# Minibinder substitutions against a DUF4468 domain-containing protein

The target was a DUF4468 domain-containing protein from a Chitinophagaceae bacterium.

Target sequence: MLYNVYIRTCSFILMAMLCCSATVFAQKDEDNLIVVTVGDTTNLYARVRQAIIYTDLVIREDSKRDTLITYSERIEGKTIFVIAKVVIENDKVKISGGYGLGMEDFWGYPAWPKSYKRIIYFKGSESWKVLRRIAIKFDSKIEYFKVP

Starting minibinder: NKEEKEKEKIIKELEKLIKKAKKKLKNPKIAKLYINANYIAEDLKNGKMSPESARKLLEKLQKKYKKYSK

In silico complex, binder last:
């Protein structure tokens, strides 16, 4: 009986330590991709949808189950518009996006930004913060990359 | 029991919001809200979202509906 309690206690501590590792990250200037590694893939597609919705983004209806792209949305109180792209590959959620400067959002507003630039990390980047808000919803390991 | 009662209440409120938004889909901001409301209702009904999370999102969507429907 004591041995079984000891094993359960050690298992609980190990699980807690694994959960605590979910917040380790090292962002570098010009990083442009966030990769979340989830420990549990149960209902991952729904969880990705929910994470996107929590950030006030809207998933395009022509999105695929493994590749979710959002409509352009204005960051509240800013003149910055964001499009997020979230790709699901096995236990990985890959988050990237584009930003543009303008006065309007998608769906019939004619002054869309002429072009979208890739969202990159730099201190104070509002568009990067939107991508990070999606990533942290998984409470999982987050890694940052600069890819071509 | 309490959680299940709250779930049913949230679903009813979501369905009411969806019905109202459906009548105003020409407004792009309401159309976007309609899309998200349907995802939340589906996930809540299928047990893929907690009632607590759904309540927070529902309140945000209700606020946006009032703002956009003027």
């Amino acid at each position: 009986m004591l041995y079984n309690v000891y094993i359960r206690t050690c298992s609980f501590i190990l699980m807690a330590m694994l959960c605590c590792s979910a917040t380790v990250f090292a962002q570098k200037d010009e990083d442009n991709l966030i990769v979340v590694t989830v420990g549990d893939t149960t209902n991952l597609y729904a969880r990705v949808r929910q994470a996107i919705i929590y950030t006030d983004l809207v998933i395009r209806e022509d999105s695929k189950r493994d590749t979710l792209i959002t409509y352009s949305e204005r960051i509240e109180g800013k003149t910055i518009f964001v499009i997020a792209k979230v790709v699901i590959e096995n236990d990985k959620v890959k988050i990237s996006g584009g930003y543009g400067l303008g006065m309007e959002d998608f769906w019939g507003y004619p002054a869309w930004p002429k072009s979208y630039k890739r969202i990159i990390y730099f201190k104070g980047s509002e568009s990067w913060k939107v991508l990070r808000r999606i990533a942290i919803k998984f409470d999982s390991k987050i890694e940052y990359f600069k890819v071509p | 029991n309490k959680e299940e009662k709250e779930k049913e209440k949230i679903i009813k409120e979501l369905e009411k919001l969806i019905k109202k938004a459906k009548k105003k889909l020409k407004n792009p901001k309401i159309a976007k809200l309609y899309i998200n409301a349907n995802y939340i209702a589906e996930d809540l009904k299928n047990g893929k979202m907690s009632p607590e999370s759904a309540r927070k999102l529902l309140e945000k969507l209700q606020k946006k509906y009032k703002k956009y429907s003027k």

All structures and effects reported here came from a structural model, so they are plausible predictions that no measurement has confirmed.

## Around target R49, Q50 and Y54

Round 1 tried Y39F+D43N+S53T+L57Y in the binder and was predicted to destabilize the complex severely. In the starting design, Y39 and D43 on the second helix faced target R49, and D43 formed a salt bridge with it and a hydrogen bond to target Q50. On the third helix, binder S53 hydrogen-bonded to target Y54, and binder L57 lay against target I53 and Y54. The variant could not be placed reliably. Removing the charge opposite R49 may have hurt, but no substitution could be singled out.

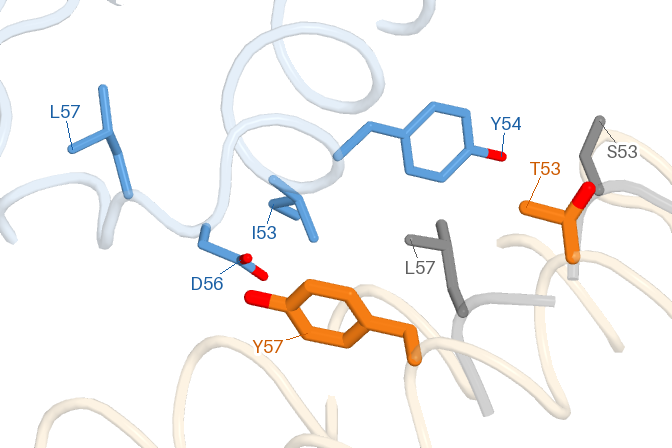
Binder L57Y and S53T near target I53, Y54, D56 and L57, with old side chains in gray, new ones in orange and target residues in blue. The close-ups each come from a single predicted structure, whose polar contacts are dashed; the description keeps to bonds found in a majority of the models.

In round 2, D43Q+K48E was predicted to be strongly destabilizing. Binder K48, in the loop between the second and third helices, had touched target N43 and A46, with a backbone hydrogen bond to Q50. A neutral glutamine at binder position 43 could not keep the salt bridge to R49, though the modelled arrangement was too uncertain to show what took its place.

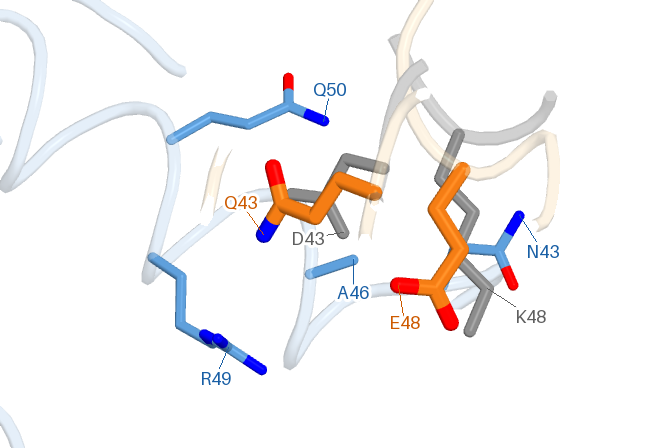
Binder K48E and D43Q beside target N43, A46, R49 and Q50.

A large predicted destabilization followed I40E+M49S in round 3. Binder I40, on the second helix, had only grazed target I53, while M49 in the loop rested on target Q50. Both new side chains hydrogen-bonded to Q50, as did binder S53, but binder D43 lost its bond there, and binder K32 and I35 lost contact with target Y71 and E61. Polar groups must shed water to enter an interface, and crowding them around Q50 probably failed to repay the loss of nonpolar surface.

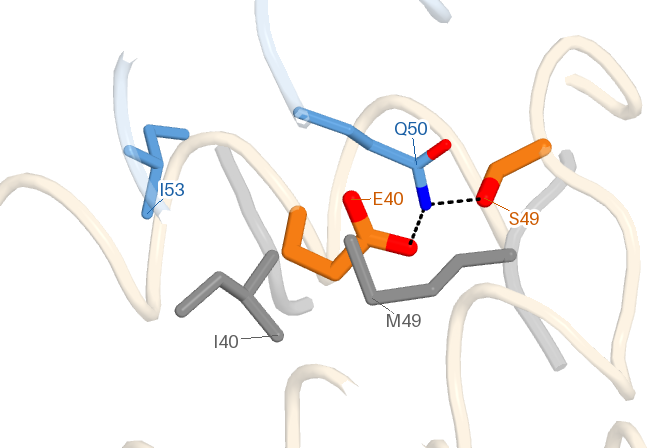
Binder M49S and I40E with target Q50 and I53.

Round 4 made K48E alone, which was predicted to destabilize the complex. The glutamate kept the lysine's contacts with target N43, A46 and Q50, so the cost seemed indirect: hydrogen bonds from binder D43 to target Q50 and from binder S53 to target Y54 disappeared. The penalty was smaller than in round 2, suggesting that D43Q had added to the damage there. The starting design remained the running best.

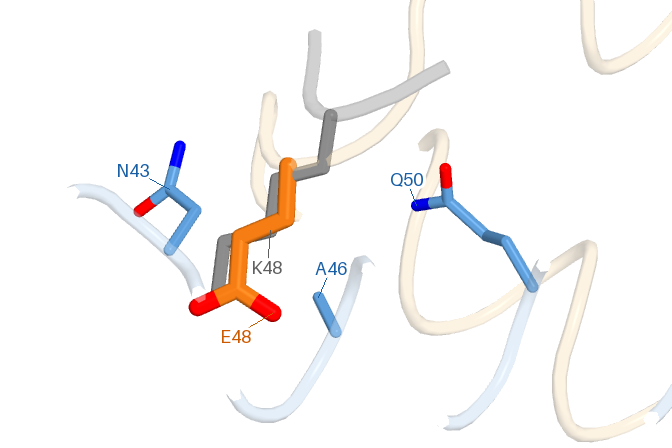
Binder K48E next to target N43, A46 and Q50.

## The second helix and its neighbors

K29S, in round 5, was predicted to stabilize the complex and became the running best. Neither lysine nor serine at this position near the start of the second helix touched the target consistently. Elsewhere, binder I40 settled against target I53, and binder S53 lost its hydrogen bond to target Y54. These small shifts did not clearly explain the gain.

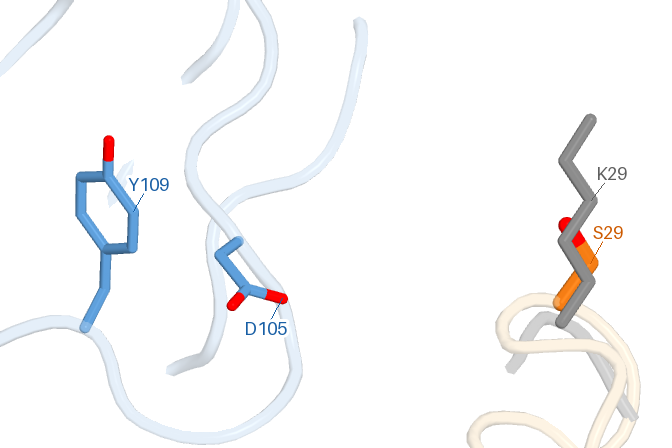
Binder K29S with target D105 and Y109.

Round 6 added P28I+Y39D+L61F+K70Q, a combination predicted to stabilize the complex further. Binder Y39 had merely leaned on target R49, whereas D39 formed a salt bridge with it and still touched target I53. On the third helix, F61 reached I53, which the smaller leucine had not steadily done, although binder L57 lost its own contact there. Binder I28 touched target F106 as the proline had, and position 70 stayed clear of the target. The new charge pair and aromatic contact were plausible sources of the gain, but neither was tested alone. All four substitutions entered the running best.

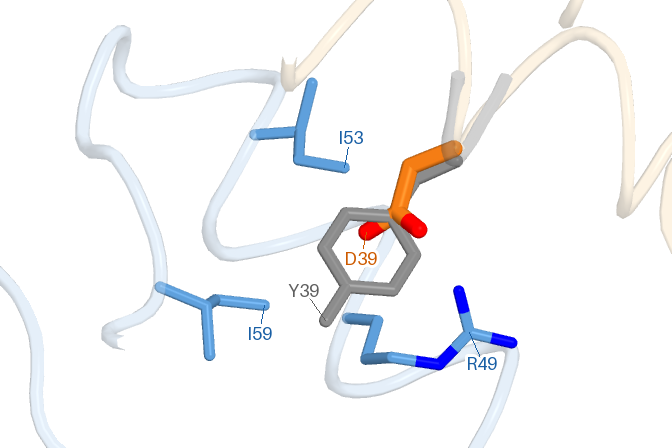
Binder Y39D near target R49, I53 and I59.

With L25F+K48R in round 7, the complex was predicted to lose much of its stability. Binder position 25, in a loop, made no lasting target contact with either side chain. R48 preserved the contact with target A46 and the backbone hydrogen bond to Q50, but it brought its positive charge close to target R49, and the binder shifted on the target. Repulsion between the arginines was a reasonable suspect, though an effect of L25F on the binder's fold could not be excluded.

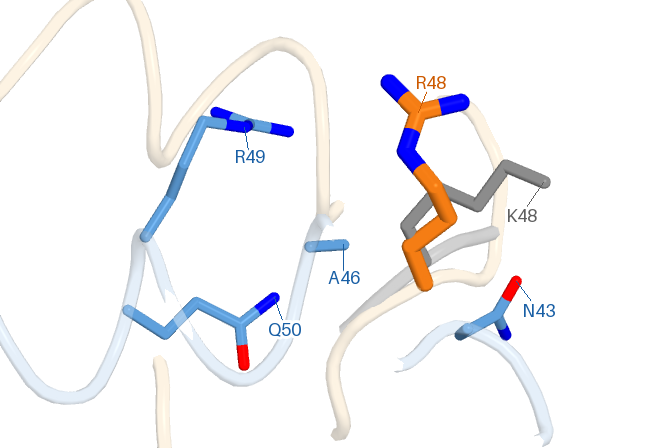
Binder K48R among target N43, A46, R49 and Q50.

Round 8, I28L+D39E+D43E+K64R, was predicted to destabilize the complex sharply. Binder I28 had touched target F106, both aspartates had paired with target R49, and K64 on the third helix had paired with target D56. Every charge was conserved, yet no dependable binding arrangement emerged. Longer acids may have fitted poorly around R49, but the other substitutions could also have been responsible.

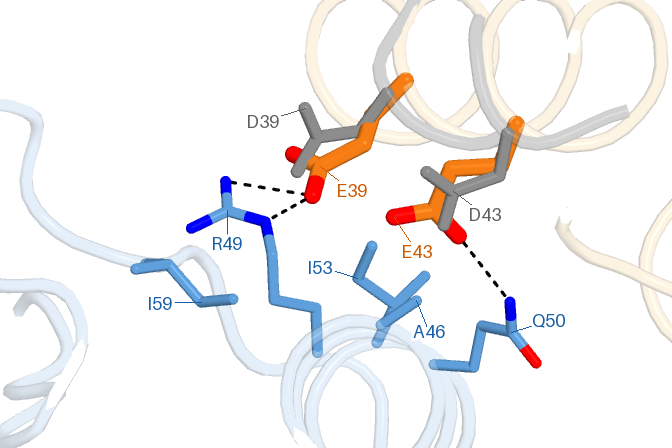
Binder D43E and D39E facing target A46, R49, Q50, I53 and I59.

## The target helix from A46 to Y54 and the loop beyond

For round 9, the substitutions were D43Q+L57F, and the prediction was a stabilized complex. Binder Q43 gave up the salt bridge to target R49 but lay against Q50 and kept the hydrogen bond to it. Binder L57 had by then touched only target Y54, while the broader ring of F57 covered Q50, I53 and Y54. Binder K60 traded its hydrogen bond to the backbone of Y54 for a close contact with that residue.

D43Q had also been part of round 2, but binder D39 now supplied a charge opposite R49, which may have freed position 43 to be neutral. The pair was carried forward as the running best, with the share of each substitution unresolved.

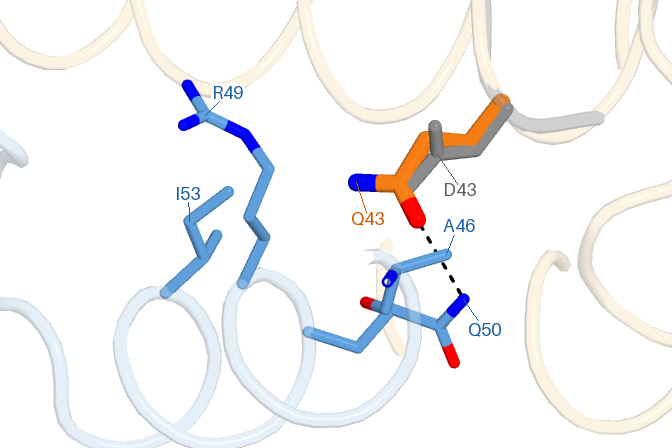
Binder D43Q with target A46, R49, Q50 and I53.

Round 10 brought N36L+K64A and a steep predicted destabilization. Binder N36, on the second helix, had touched target I53 and hydrogen-bonded to the backbone of target L57. Leucine has a similar size but no polar side-chain group to satisfy that backbone, and alanine could not maintain the salt bridge from position 64 to target D56. The model found no convincing placement for the variant.

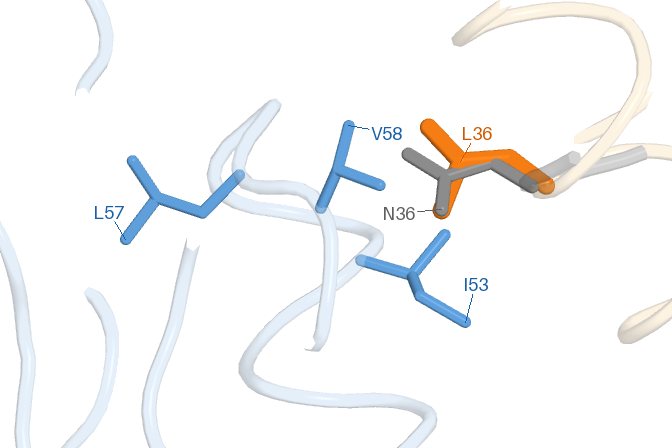
Binder N36L, laid onto the earlier design's pose, near target I53, L57 and V58.

M49I was predicted to leave stability essentially unchanged in round 11, and it was not kept. The isoleucine rested on target Q50 just as the methionine had, suggesting that either nonpolar side chain could serve in this loop.

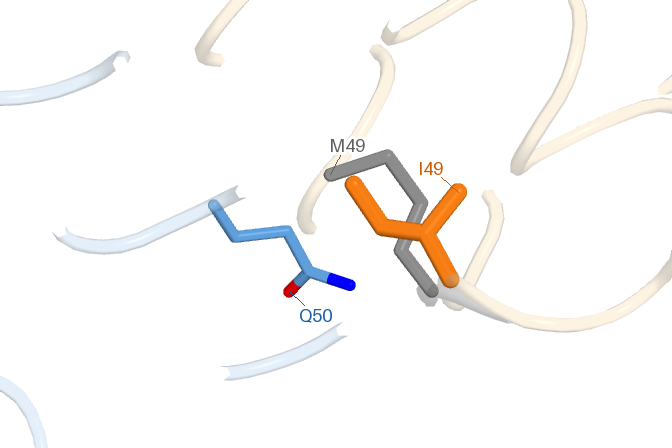
Binder M49I beside target Q50.

In round 12, I40A+K48Q+K60R+K64G was predicted to be heavily destabilizing. Binder I40 had touched target I53, K48 had by now gained a hydrogen bond to target N43, and K60 and K64 both formed salt bridges with target D56. Alanine offered less nonpolar surface, and glycine removed a charge and may have loosened the third helix. Without a trustworthy structure, these possibilities could not be separated.

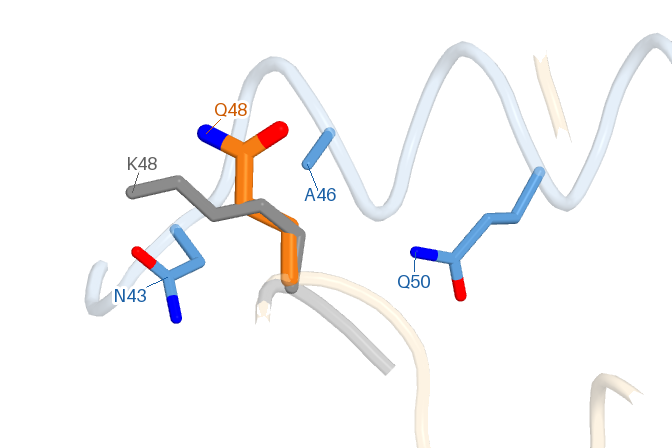
Binder K48Q, laid onto the earlier design's pose, with target N43, A46 and Q50.

Round 13 tested K64I by itself, with little predicted change in stability, so the running best retained the lysine. The isoleucine lost the salt bridge and only brushed target D56, while binder K60 regained its hydrogen bond to the backbone of target Y54. The charge at position 64 therefore seemed dispensable, perhaps because K60 also served D56. This made N36L the likelier cause of the loss in round 10.

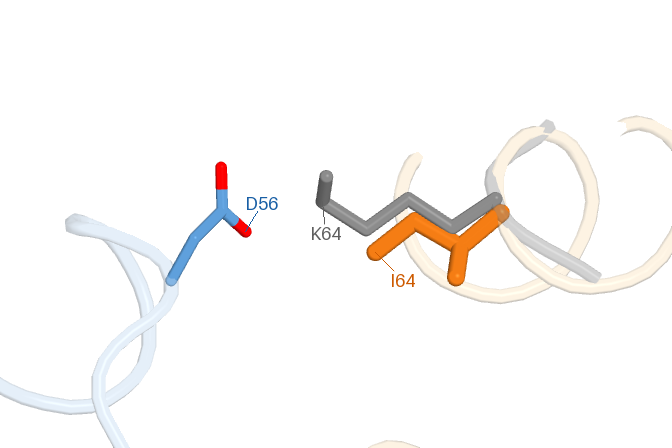
Binder K64I opposite target D56.

The set I40R+F57N+K60I+K67H, in round 14, was predicted to destabilize the complex greatly. It replaced binder I40 and F57, both in contact with target I53, with polar residues. It also removed the lysines that paired with target D56 and E76. Losing nonpolar cover and charge pairs together could account for the result, but the variant's position was too uncertain to confirm this.

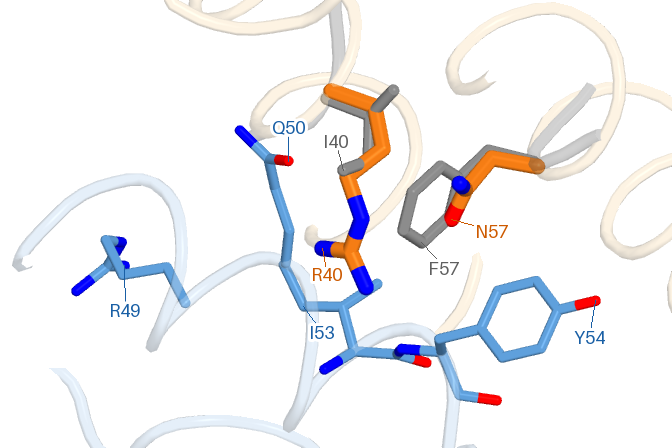
Binder F57N and I40R, laid onto the earlier design's pose, near target R49, Q50, I53 and Y54.

A major predicted destabilization came from I35M+D39L+F57R+K60I in round 15. Binder I35, on the second helix, had rested against target V58. Leucine at 39 left target R49 without its acidic partner, arginine at 57 put a charge where a ring had covered target I53 and Y54, and isoleucine at 60 could not pair with target D56. Any of these might have mattered, and no reliable complex was obtained.

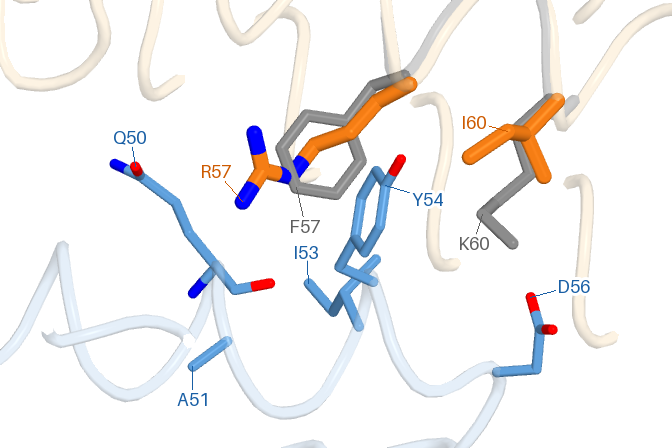
Binder F57R and K60I, laid onto the earlier design's pose, with target Q50, A51, I53, Y54 and D56.

## The edge at target V58 and E73

Round 16 combined K32Y+D39Y+K60W+F61V and was predicted to make the complex far less stable. Binder K32, early in the second helix, had lain along target V58 and formed a salt bridge with target E73. Aromatic rings now replaced the charged partners of target E73, R49 and D56, while valine shortened the side chain at 61 that had reached target I53. The model could not settle on a placement, so no individual effect could be read.

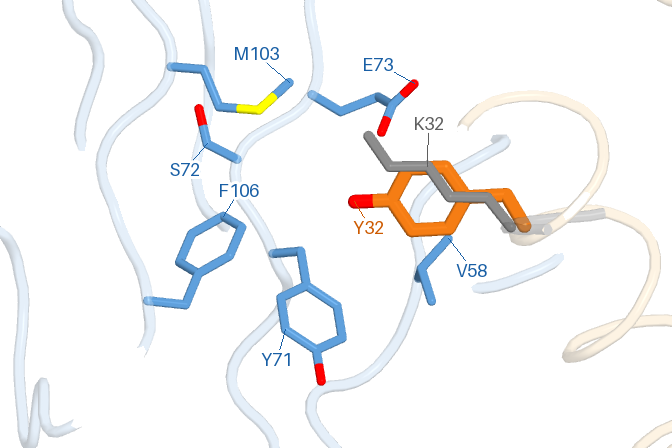
Binder K32Y, laid onto the earlier design's pose, among target V58, Y71, S72, E73, M103 and F106.

K32N, in round 17, was predicted neither to stabilize nor to destabilize the complex appreciably, and it was not adopted. The asparagine kept the contact with target V58 and replaced the salt bridge to E73 with a hydrogen bond. A neutral polar partner apparently sufficed there.

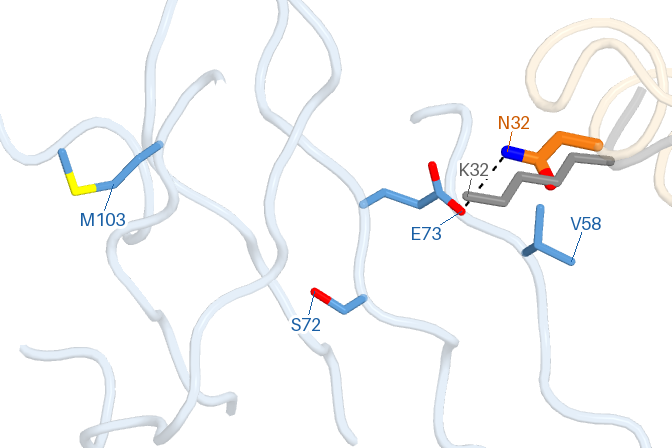
Binder K32N near target V58, S72, E73 and M103.

## The resulting design

The best design overall came from round 9 and carried P28I+K29S+Y39D+D43Q+L57F+L61F+K70Q. Its interface was modelled with confidence, and its complex was predicted to be much more stable than the starting one.

Final minibinder: NKEEKEKEKIIKELEKLIKKAKKKLKNISIAKLYINANDIAEQLKNGKMSPESARKFLEKFQKKYKKYSQ

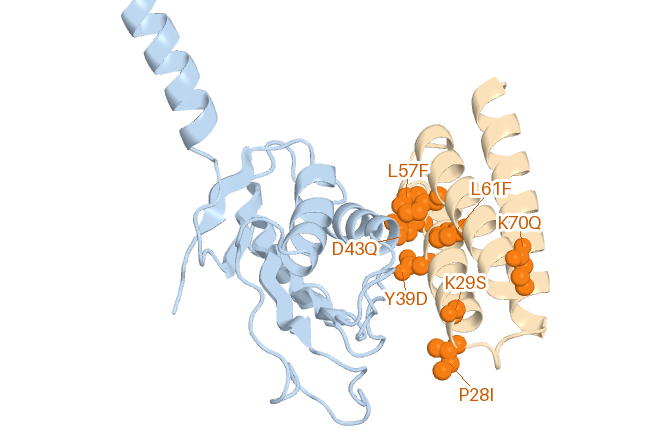
The whole final complex, with the target in pale blue, the binder in pale orange and side chains that differ from the start as orange spheres.

## What the target wants from a binder

The predictions favored nonpolar cover over target I53 and Y54, supplied by binder I40, F57 and F61, with I35 against target V58. Around that patch they favored a short acid at binder 39 for target R49, glutamine at 43 and methionine or isoleucine at 49 for target Q50, and asparagine at 36 for the backbone of target L57. Lysine was the preferred residue at 48, near target N43 and A46, and at 60, opposite target D56. Most of these preferences were inferred from combined substitutions.

The edges were more tolerant: binder 32 accepted lysine or asparagine, and 64 accepted lysine or isoleucine. Serine at 29 was favored despite making no steady target contact.

The clearest single substitution to avoid was binder K48E. Less directly, the predictions argued against arginine at 48, polar replacements at 40 or 57, leucine at 36, and leaving target R49 or D56 without an oppositely charged partner.